The target is a cystatin domain-containing protein from Cyprinoidei, the carps and their relatives, and the sequence used here may be a single domain of it. The binding site runs across several strands, the neighboring loops and one side of a helix.

Target sequence: MTEVAGVCGVVAWTKVKPVTLEVIKICIEVRPQIEKMKEDNWKIYIPVVYSQIVKGMNYVVKVLVDEHGDGVCVHAMIKLPCNGGELSVTGIQFHKKFDDPLIHF

Starting design, a 90-residue minibinder: NKEEDRRKAIEIVDSVLEVIKDVPVSEDSRTAFNVLKFLLESPDVTKEDIKMVARGILFLLRYLVRKHGNERFAALQRKAEIILNKVISN

The predicted pose of the binder on its target:
């Protein structure tokens, strides 16, 4: 993969990979925010896979949850701000099937 | 007994990972079991963490049985239902 010289703002995401310890900690830290957005408290919350902006602090993650209805996973977009801000969930897709592909949004 | 519950859960995950060597499953499924094991092996694992992981093991194993119809997974699921429901209960 070769970046084109002089093109500003081009963003590349890594391939989807297994979560690392650091990504698991990020997911745990934002869990209260995600549960508040759902207005529910899950009994299962297991990060599975992720992708991140190359050399960046934006993540998309798949998390296995105990949802009611037709979905069993959430896909969440998470931003880690530069310069000391808190992690924030910038977007979330509820009711994903376990095998739905993880795609940033 | 937290340590006994932890070891029982790890043993079940290891058994599933052994079947996965011979039965193709999605990368996400294989990764999920590796994450479950990683959580159980953490030195800071709590009793509530073990219960959460036990629920996750049962969920994923039921999912694999439904998706693949494989008897090795079904046998593990029956064993896991007996063991892990006790872990979840206390």
């Amino acid at each position: 993969m070769t970046e084109v010289a002089g093109v500003c703002g081009v963003v590349a995401w890594t391939k989807v990979k297994p979560v690392t310890l650091e990504v698991i900690k990020i997911c745990i830290e934002v869990r209260p925010q995600i549960e508040k957005m759902k207005e529910d408290n899950w009994k299962i919350y297991i990060p599975v896979v992720y992708s991140q902006i190359v050399k960046g602090m934006n993540y998309v993650v798949k998390v296995l949850v105990d949802e009611h209805g037709d979905g069993v996973c959430v896909h969440a977009m998470i931003k880690l701000p530069c310069n000391g801000g808190e992690l924030s969930v910038t977007g979330i897709q509820f009711h994903k099937k376990f095998d739905d592909p993880l795609i940033h949004f | 007994n937290k340590e006994e519950d932890r070891r029982k859960a790890i043993e079940i995950v290891d058994s599933v990972l052994e079947v996965i060597k011979d039965v193709p499953v999605s990368e996400d499924s294989r990764t999920a079991f590796n994450v479950l094991k990683f959580l159980l092996e953490s030195p800071d694992v709590t009793k509530e963490d073990i219960k959460m992981v036990a629920r996750g093991i049962l969920f994923l194993l039921r999912y694999l049985v439904r998706k693949h119809g494989n008897e090795r997974f079904a046998a593990l699921q029956r064993k896991a239902e007996i063991i892990l429901n006790k872990v979840i209960s206390n």

The site combines nonpolar target residues, including V19, L21, I44, I46, V48, L64 and F98, with charged ones such as K62 and D99. The binder meets it mainly with two helices. Helix 2 presents D28, T31, A32, V35, L36 and F38, while helix 3 presents M52, R55, F59, L60, Y63 and K67.

All structures and effects on binding described here come from computation, and none has been measured. Each step edits the best design so far and is compared with it.

Step 1 is L39G/F59I. Owing to these edits, the complex is predicted to weaken greatly. In helix 2, the binder's L39 only grazes target I24, and glycine makes no lasting contact. In helix 3, position 59 moves from target L64 to I44, D66 and E67. Binder R62 and Y63 gain contacts around target G69, but F38, M52 and R55 each lose one. Glycine may destabilize helix 2, although the two edits are not tested apart.

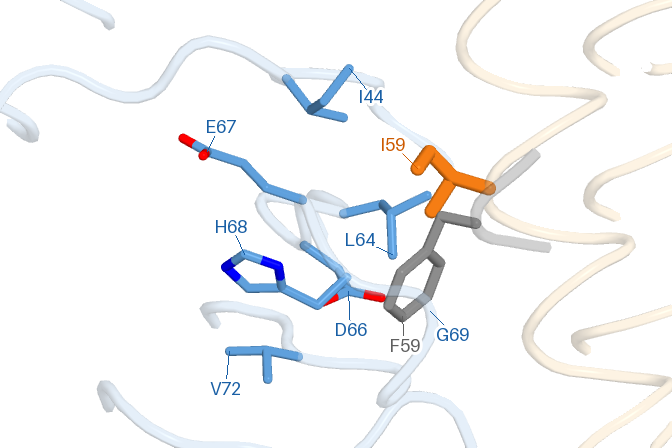
F59I near target I44, L64, D66 and E67, with the old side chain in gray, the new one in orange and target residues in blue. Here and below, any dashes link polar atoms that lie close in one sampled model; the description keeps to bonds found in a majority of the models.

In step 2, it seems that L39G/L60A, when placed in the starting design, is very unfavorable to predicted binding. The binder's L60, in helix 3, normally rests against target L64 and F98, and alanine is probably too short to cover that nonpolar patch. The variant cannot be placed reliably on the target, so its contacts are unknown. L39G appears in both steps so far and may share the blame.

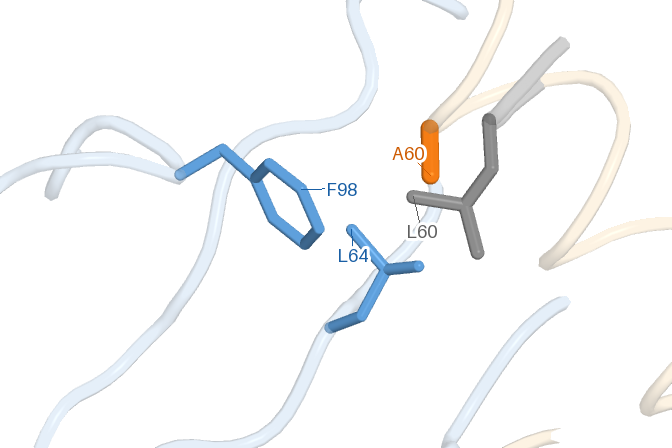
L60A in the binder, beside target L64 and F98.

The predicted verdict on step 3, A32W in the binder, is much worse binding. This helix 2 alanine sits against target F98. Tryptophan reaches V48 as well, but binder D28 loses its salt bridge to target K62 and its contact with F98, and binder T31 comes away from V48. The large ring appears to wedge its neighbors off the surface.

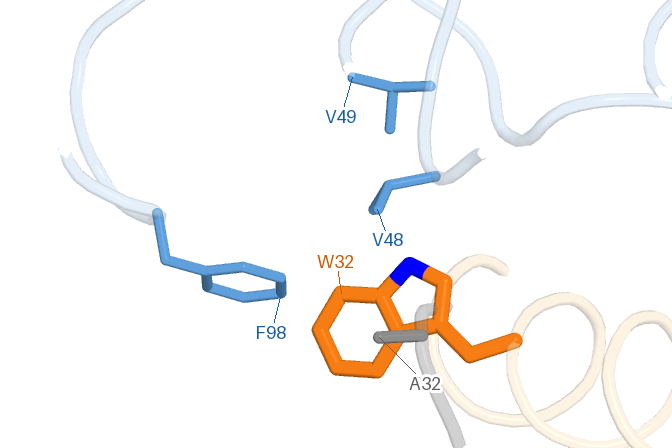
A32W with target V48, V49 and F98.

In step 4, D28P/V35E lowers modelled binding sharply. Both edits are in helix 2. Proline keeps the contact of D28 with target F98 but gives up V49 and the K62 salt bridge, while position 35 leaves target V19 for I24. Removing a charge pair and putting a carboxylate among nonpolar residues could each be costly.

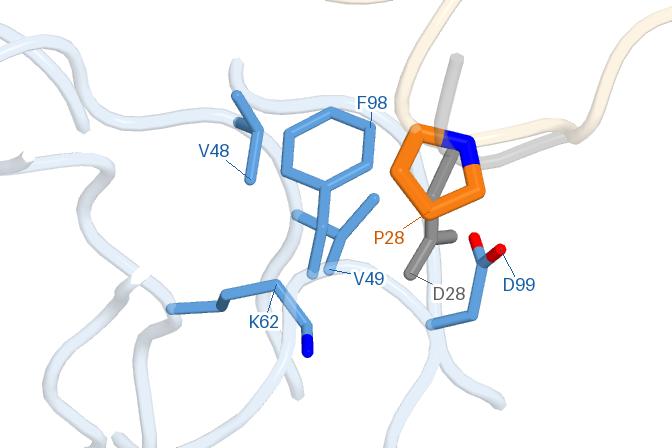
D28P with target V49, K62 and F98.

Step 5 is the G56I variant, and it is expected to bind the target far worse. The binder's G56, in helix 3, lies just within reach of target I44 and I46. With isoleucine there, no dependable arrangement of the complex emerges. A likely reading is that the helix passes too close to the target to admit a branched side chain. The starting design remains the best so far.

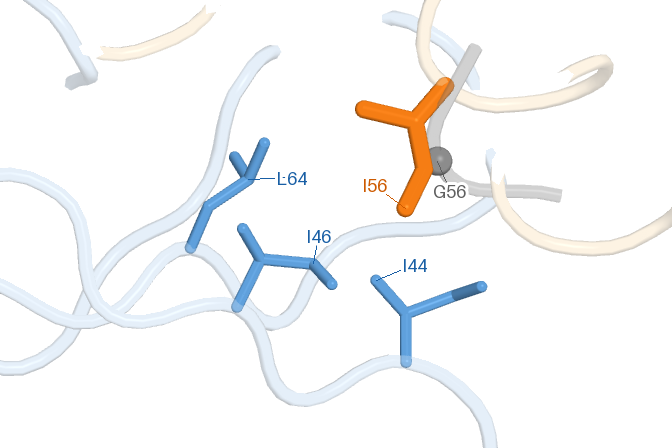
G56I beside target I44, I46 and L64.

The call for step 6, F38M/F59V, is that predicted binding is up. In helix 2, F38 lies on target L21 and I24, whereas methionine lies on T20 and L21. In helix 3, valine trades target L64 for I44, D66 and E67. Binder Y63 now reaches target D70 and G71, and binder R66 hydrogen bonds to the backbone of target H68, although binder R55 loses target K43.

A smaller residue at 59 may let helix 3 settle closer. Isoleucine makes the same contacts in step 1, which casts more suspicion on L39G, but neither edit here can be credited alone. Both are carried forward.

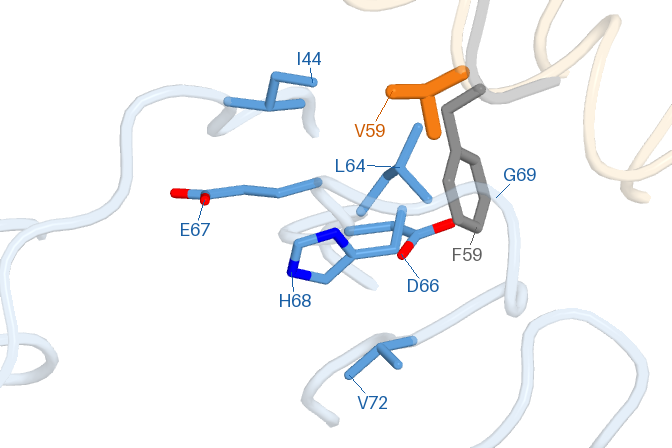
F59V among target I44, L64, D66, E67 and H68.

Step 7 makes R55H/R66E in helix 3, and as a result the modelled complex weakens. Histidine at 55 still touches target I44. The binder's R66, however, has hydrogen bonds to the backbone of target H68 and G69 and a salt bridge with D70, and glutamate keeps none of them. Reversing the charge next to an acidic stretch of the target is the more plausible cause.

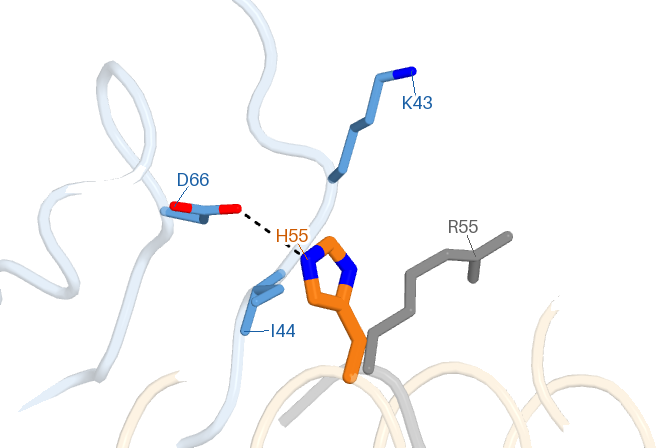
R55H with target K43, I44 and D66.

In step 8, S29E, placed in the best design so far, seems inconsequential for predicted binding. The serine, in helix 2, only brushes target F98 and D99. Glutamate lies against F98 but brings its negative charge close to D99, and the hydrogen bond from binder S26 to D99 disappears. The added packing and the poorer polar match may cancel out. The edit is not kept.

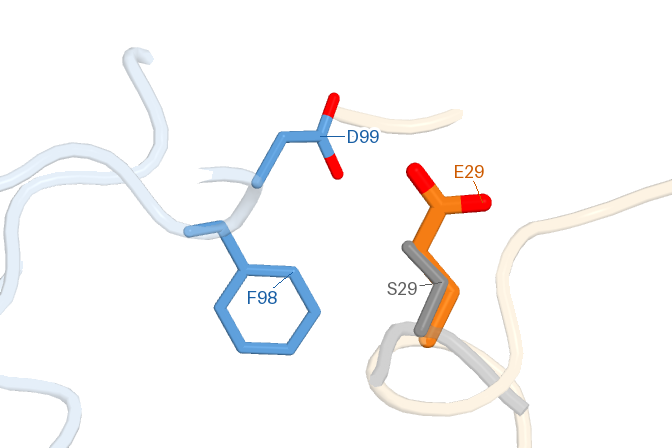
S29E next to target F98 and D99.

For step 9, S29I/R55F in the binder, the computed verdict is worse binding. Isoleucine makes fuller contact with target F98 than serine does, and phenylalanine at 55 keeps target I44 while adding K43. These contacts do not explain the decline. Both variants that replace R55 fare worse, but each also carries a second edit.

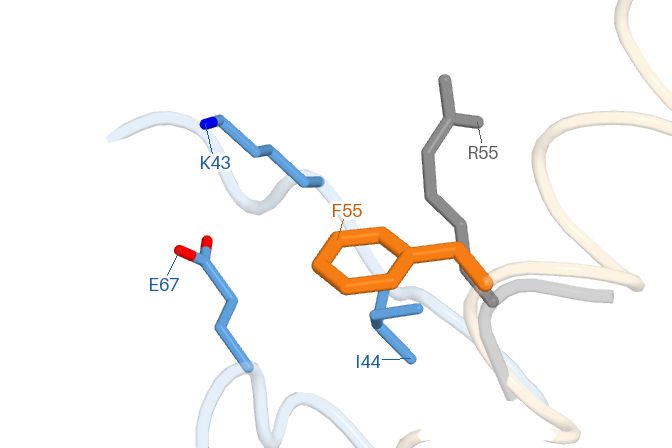
R55F with target K43, I44 and E67.

In step 10, M38N lowers predicted binding by a wide margin. The binder's methionine covers target T20 and L21, while the shorter, polar asparagine finds no stable partner. Binder M52 also loses touch with target I46. Since phenylalanine and methionine both reach L21, position 38 appears to need a sizeable nonpolar side chain.

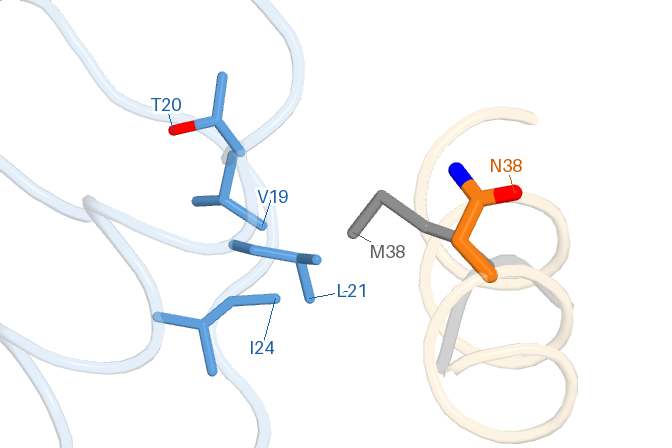
M38N near target V19, T20, L21 and I24.

Step 11 gives the V35N/V59Y variant, which is predicted to bind the target much less well. Asparagine at 35 stays on target V19 and adds hydrogen bonds to the backbone of P47 and V48. Tyrosine at 59 keeps target I44 but not D66 or E67, and binder R66 loses its bond to target H68. The new hydrogen bonds may not repay the cost of burying an amide, or the ring at 59 may push helix 3 outward.

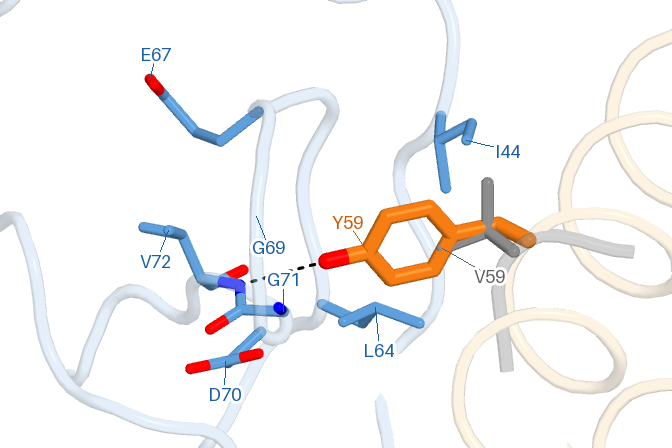
V59Y among target I44, L64, E67 and D70.

For step 12, L36I, the call is that modelled binding is up. Leucine and isoleucine both rest on target I46 from helix 2, and the one added contact is between binder M52 and target I44. The two side chains have the same size and similar chemistry, so the gain probably comes from shape, with the branch nearer the backbone allowing a closer fit. L36I joins F38M/F59V in the best design so far.

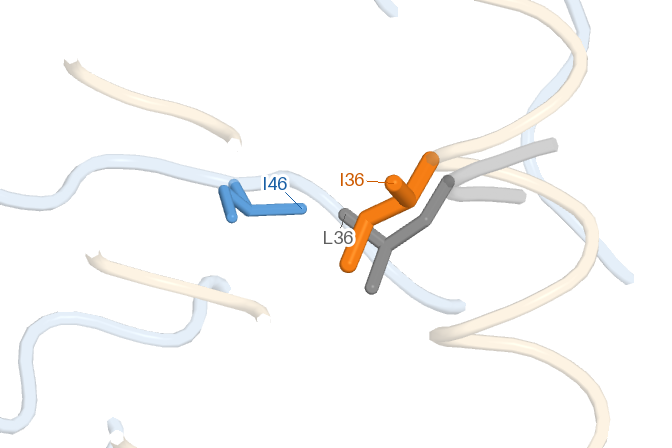
L36I beside target I46.

With K67Q, in step 13, the predicted complex stays about as strong as before. The binder's lysine, in helix 3, forms a salt bridge with target D99, which glutamine hardly reaches. That charge pair seems to add little, perhaps because binder S26 and Y63 already hydrogen bond to D99. Lysine is retained.

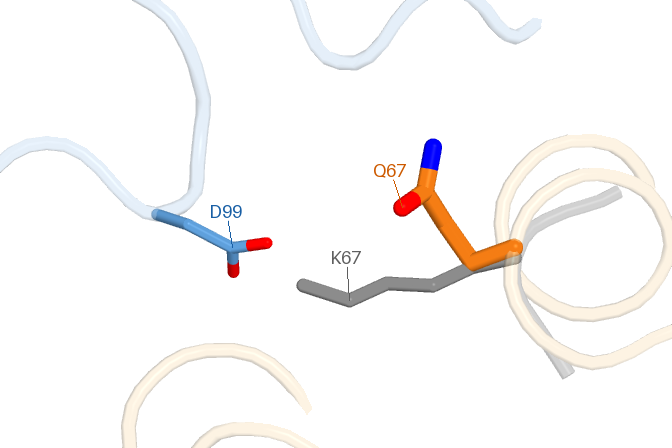
K67Q beside target D99.

In step 14, it seems that V35M is strongly unfavorable to computed binding. Methionine touches target V19 just as valine does, but binder T31 and A32 lose target V48, and binder I36 loses target I46. The longer side chain probably props helix 2 away from the strand. This edit is made alone, so it shows directly that position 35 is sensitive, even to another nonpolar residue.

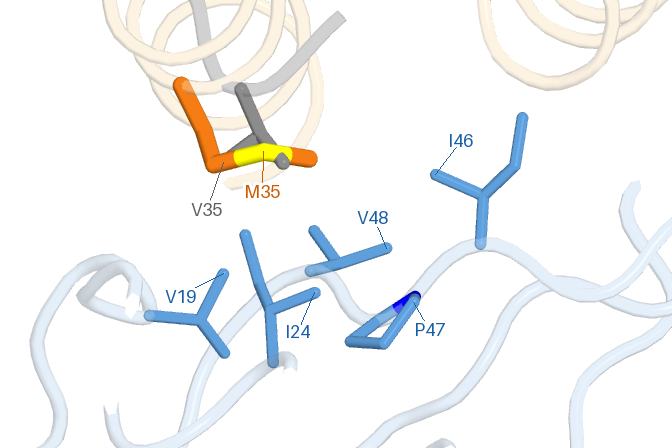
V35M with target V19, I24, I46 and V48.

The modelled verdict on step 15, M52V/R66H in helix 3, is greatly worsened binding. The binder's M52 spans target I44, Y45 and I46, whereas valine only skims K43 and I46. Histidine at 66 holds neither the backbone hydrogen bonds of arginine nor its salt bridge to target D70. Both positions seem to depend on reach, though the loss cannot be divided between them.

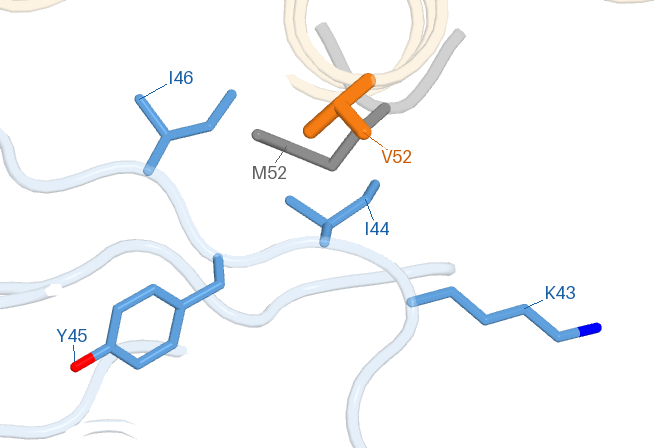
M52V with target K43, I44, Y45 and I46.

In step 16, T31I/Y63H raises predicted binding. Isoleucine at 31, in helix 2, meets the same target residues as threonine, P18, V48 and V49, and may suit that nonpolar group better. Histidine at 63, in helix 3, keeps the contact with target F98 and the hydrogen bond to D99 but lets go of G69, D70 and G71. Binder V59 shifts from target D66 and E67 toward L64 and D70, and binder R55 regains target K43. Either edit could account for the gain, and both are carried forward.

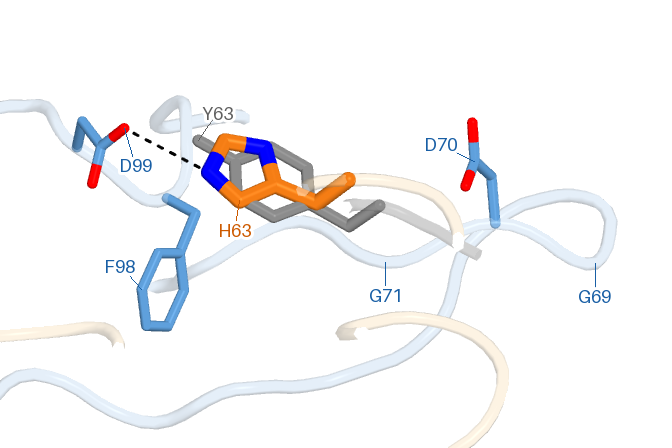
Y63H among target G69, D70, G71, F98 and D99.

Step 17 is the S29A variant, and it is expected to bind the target about the same. Serine lightly touches target F98 and D99, and alanine lightly touches only F98. Together with S29E, this suggests that the serine hydroxyl contributes little. The edit is not kept.

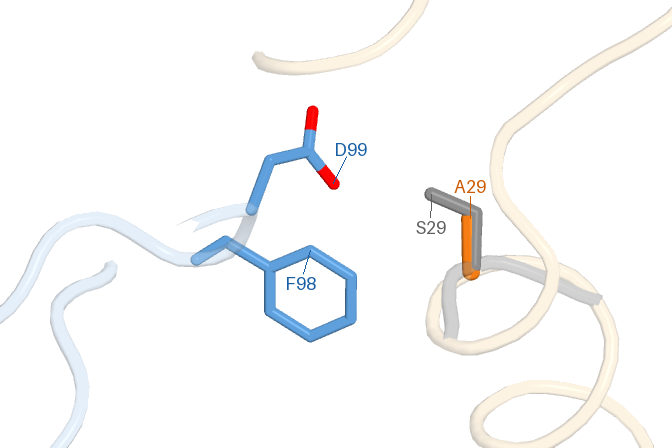
S29A next to target F98 and D99.

The best design overall is the one from step 16. It carries T31I/L36I/F38M/F59V/Y63H and is predicted to bind far better than the starting design, with a confidently modelled interface.

Final sequence: NKEEDRRKAIEIVDSVLEVIKDVPVSEDSRIAFNVIKMLLESPDVTKEDIKMVARGILVLLRHLVRKHGNERFAALQRKAEIILNKVISN

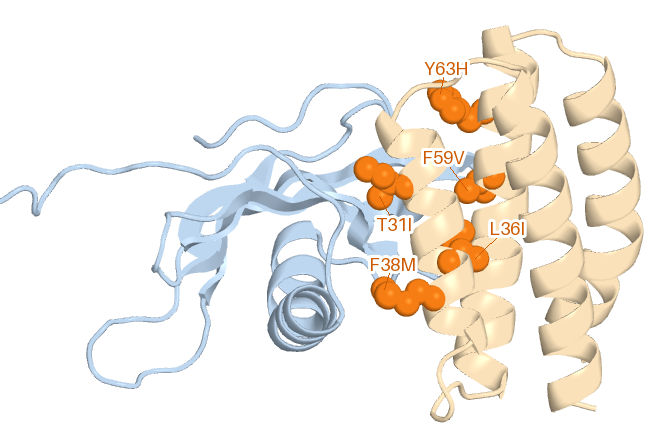
The whole final complex, with the target in pale blue, the binder in pale orange and the side chains that differ from the start as orange spheres.

Against this target, the predictions favor closely fitted nonpolar side chains bordered by polar partners. On binder helix 2, that means I31 on target P18, V48 and V49, a small A32 against V48 and F98, a compact V35 on V19, I36 on I46, and a long nonpolar residue such as M38 on L21. On binder helix 3, they favor M52 across target I44 to I46, glycine at 56, a small branched residue at 59, and L60 on target L64 and F98. Several of these preferences rest on paired edits and are less certain for that reason.

Around this core, the favored design pairs binder D28 with target K62, binder R62 and R66 with target D70, and binder S26 and H63 with target D99, and it keeps R55 against target K43 and I44. Binder positions 29 and 67 tolerate some change. The predictions argue most directly against extra bulk at 32, 35 or 56 and a short polar residue at 38. From paired edits, they also disfavor proline at 28, glycine at 39, polar residues at 35, shorter side chains at 52 or 60, and the loss of arginine at 55 or 66.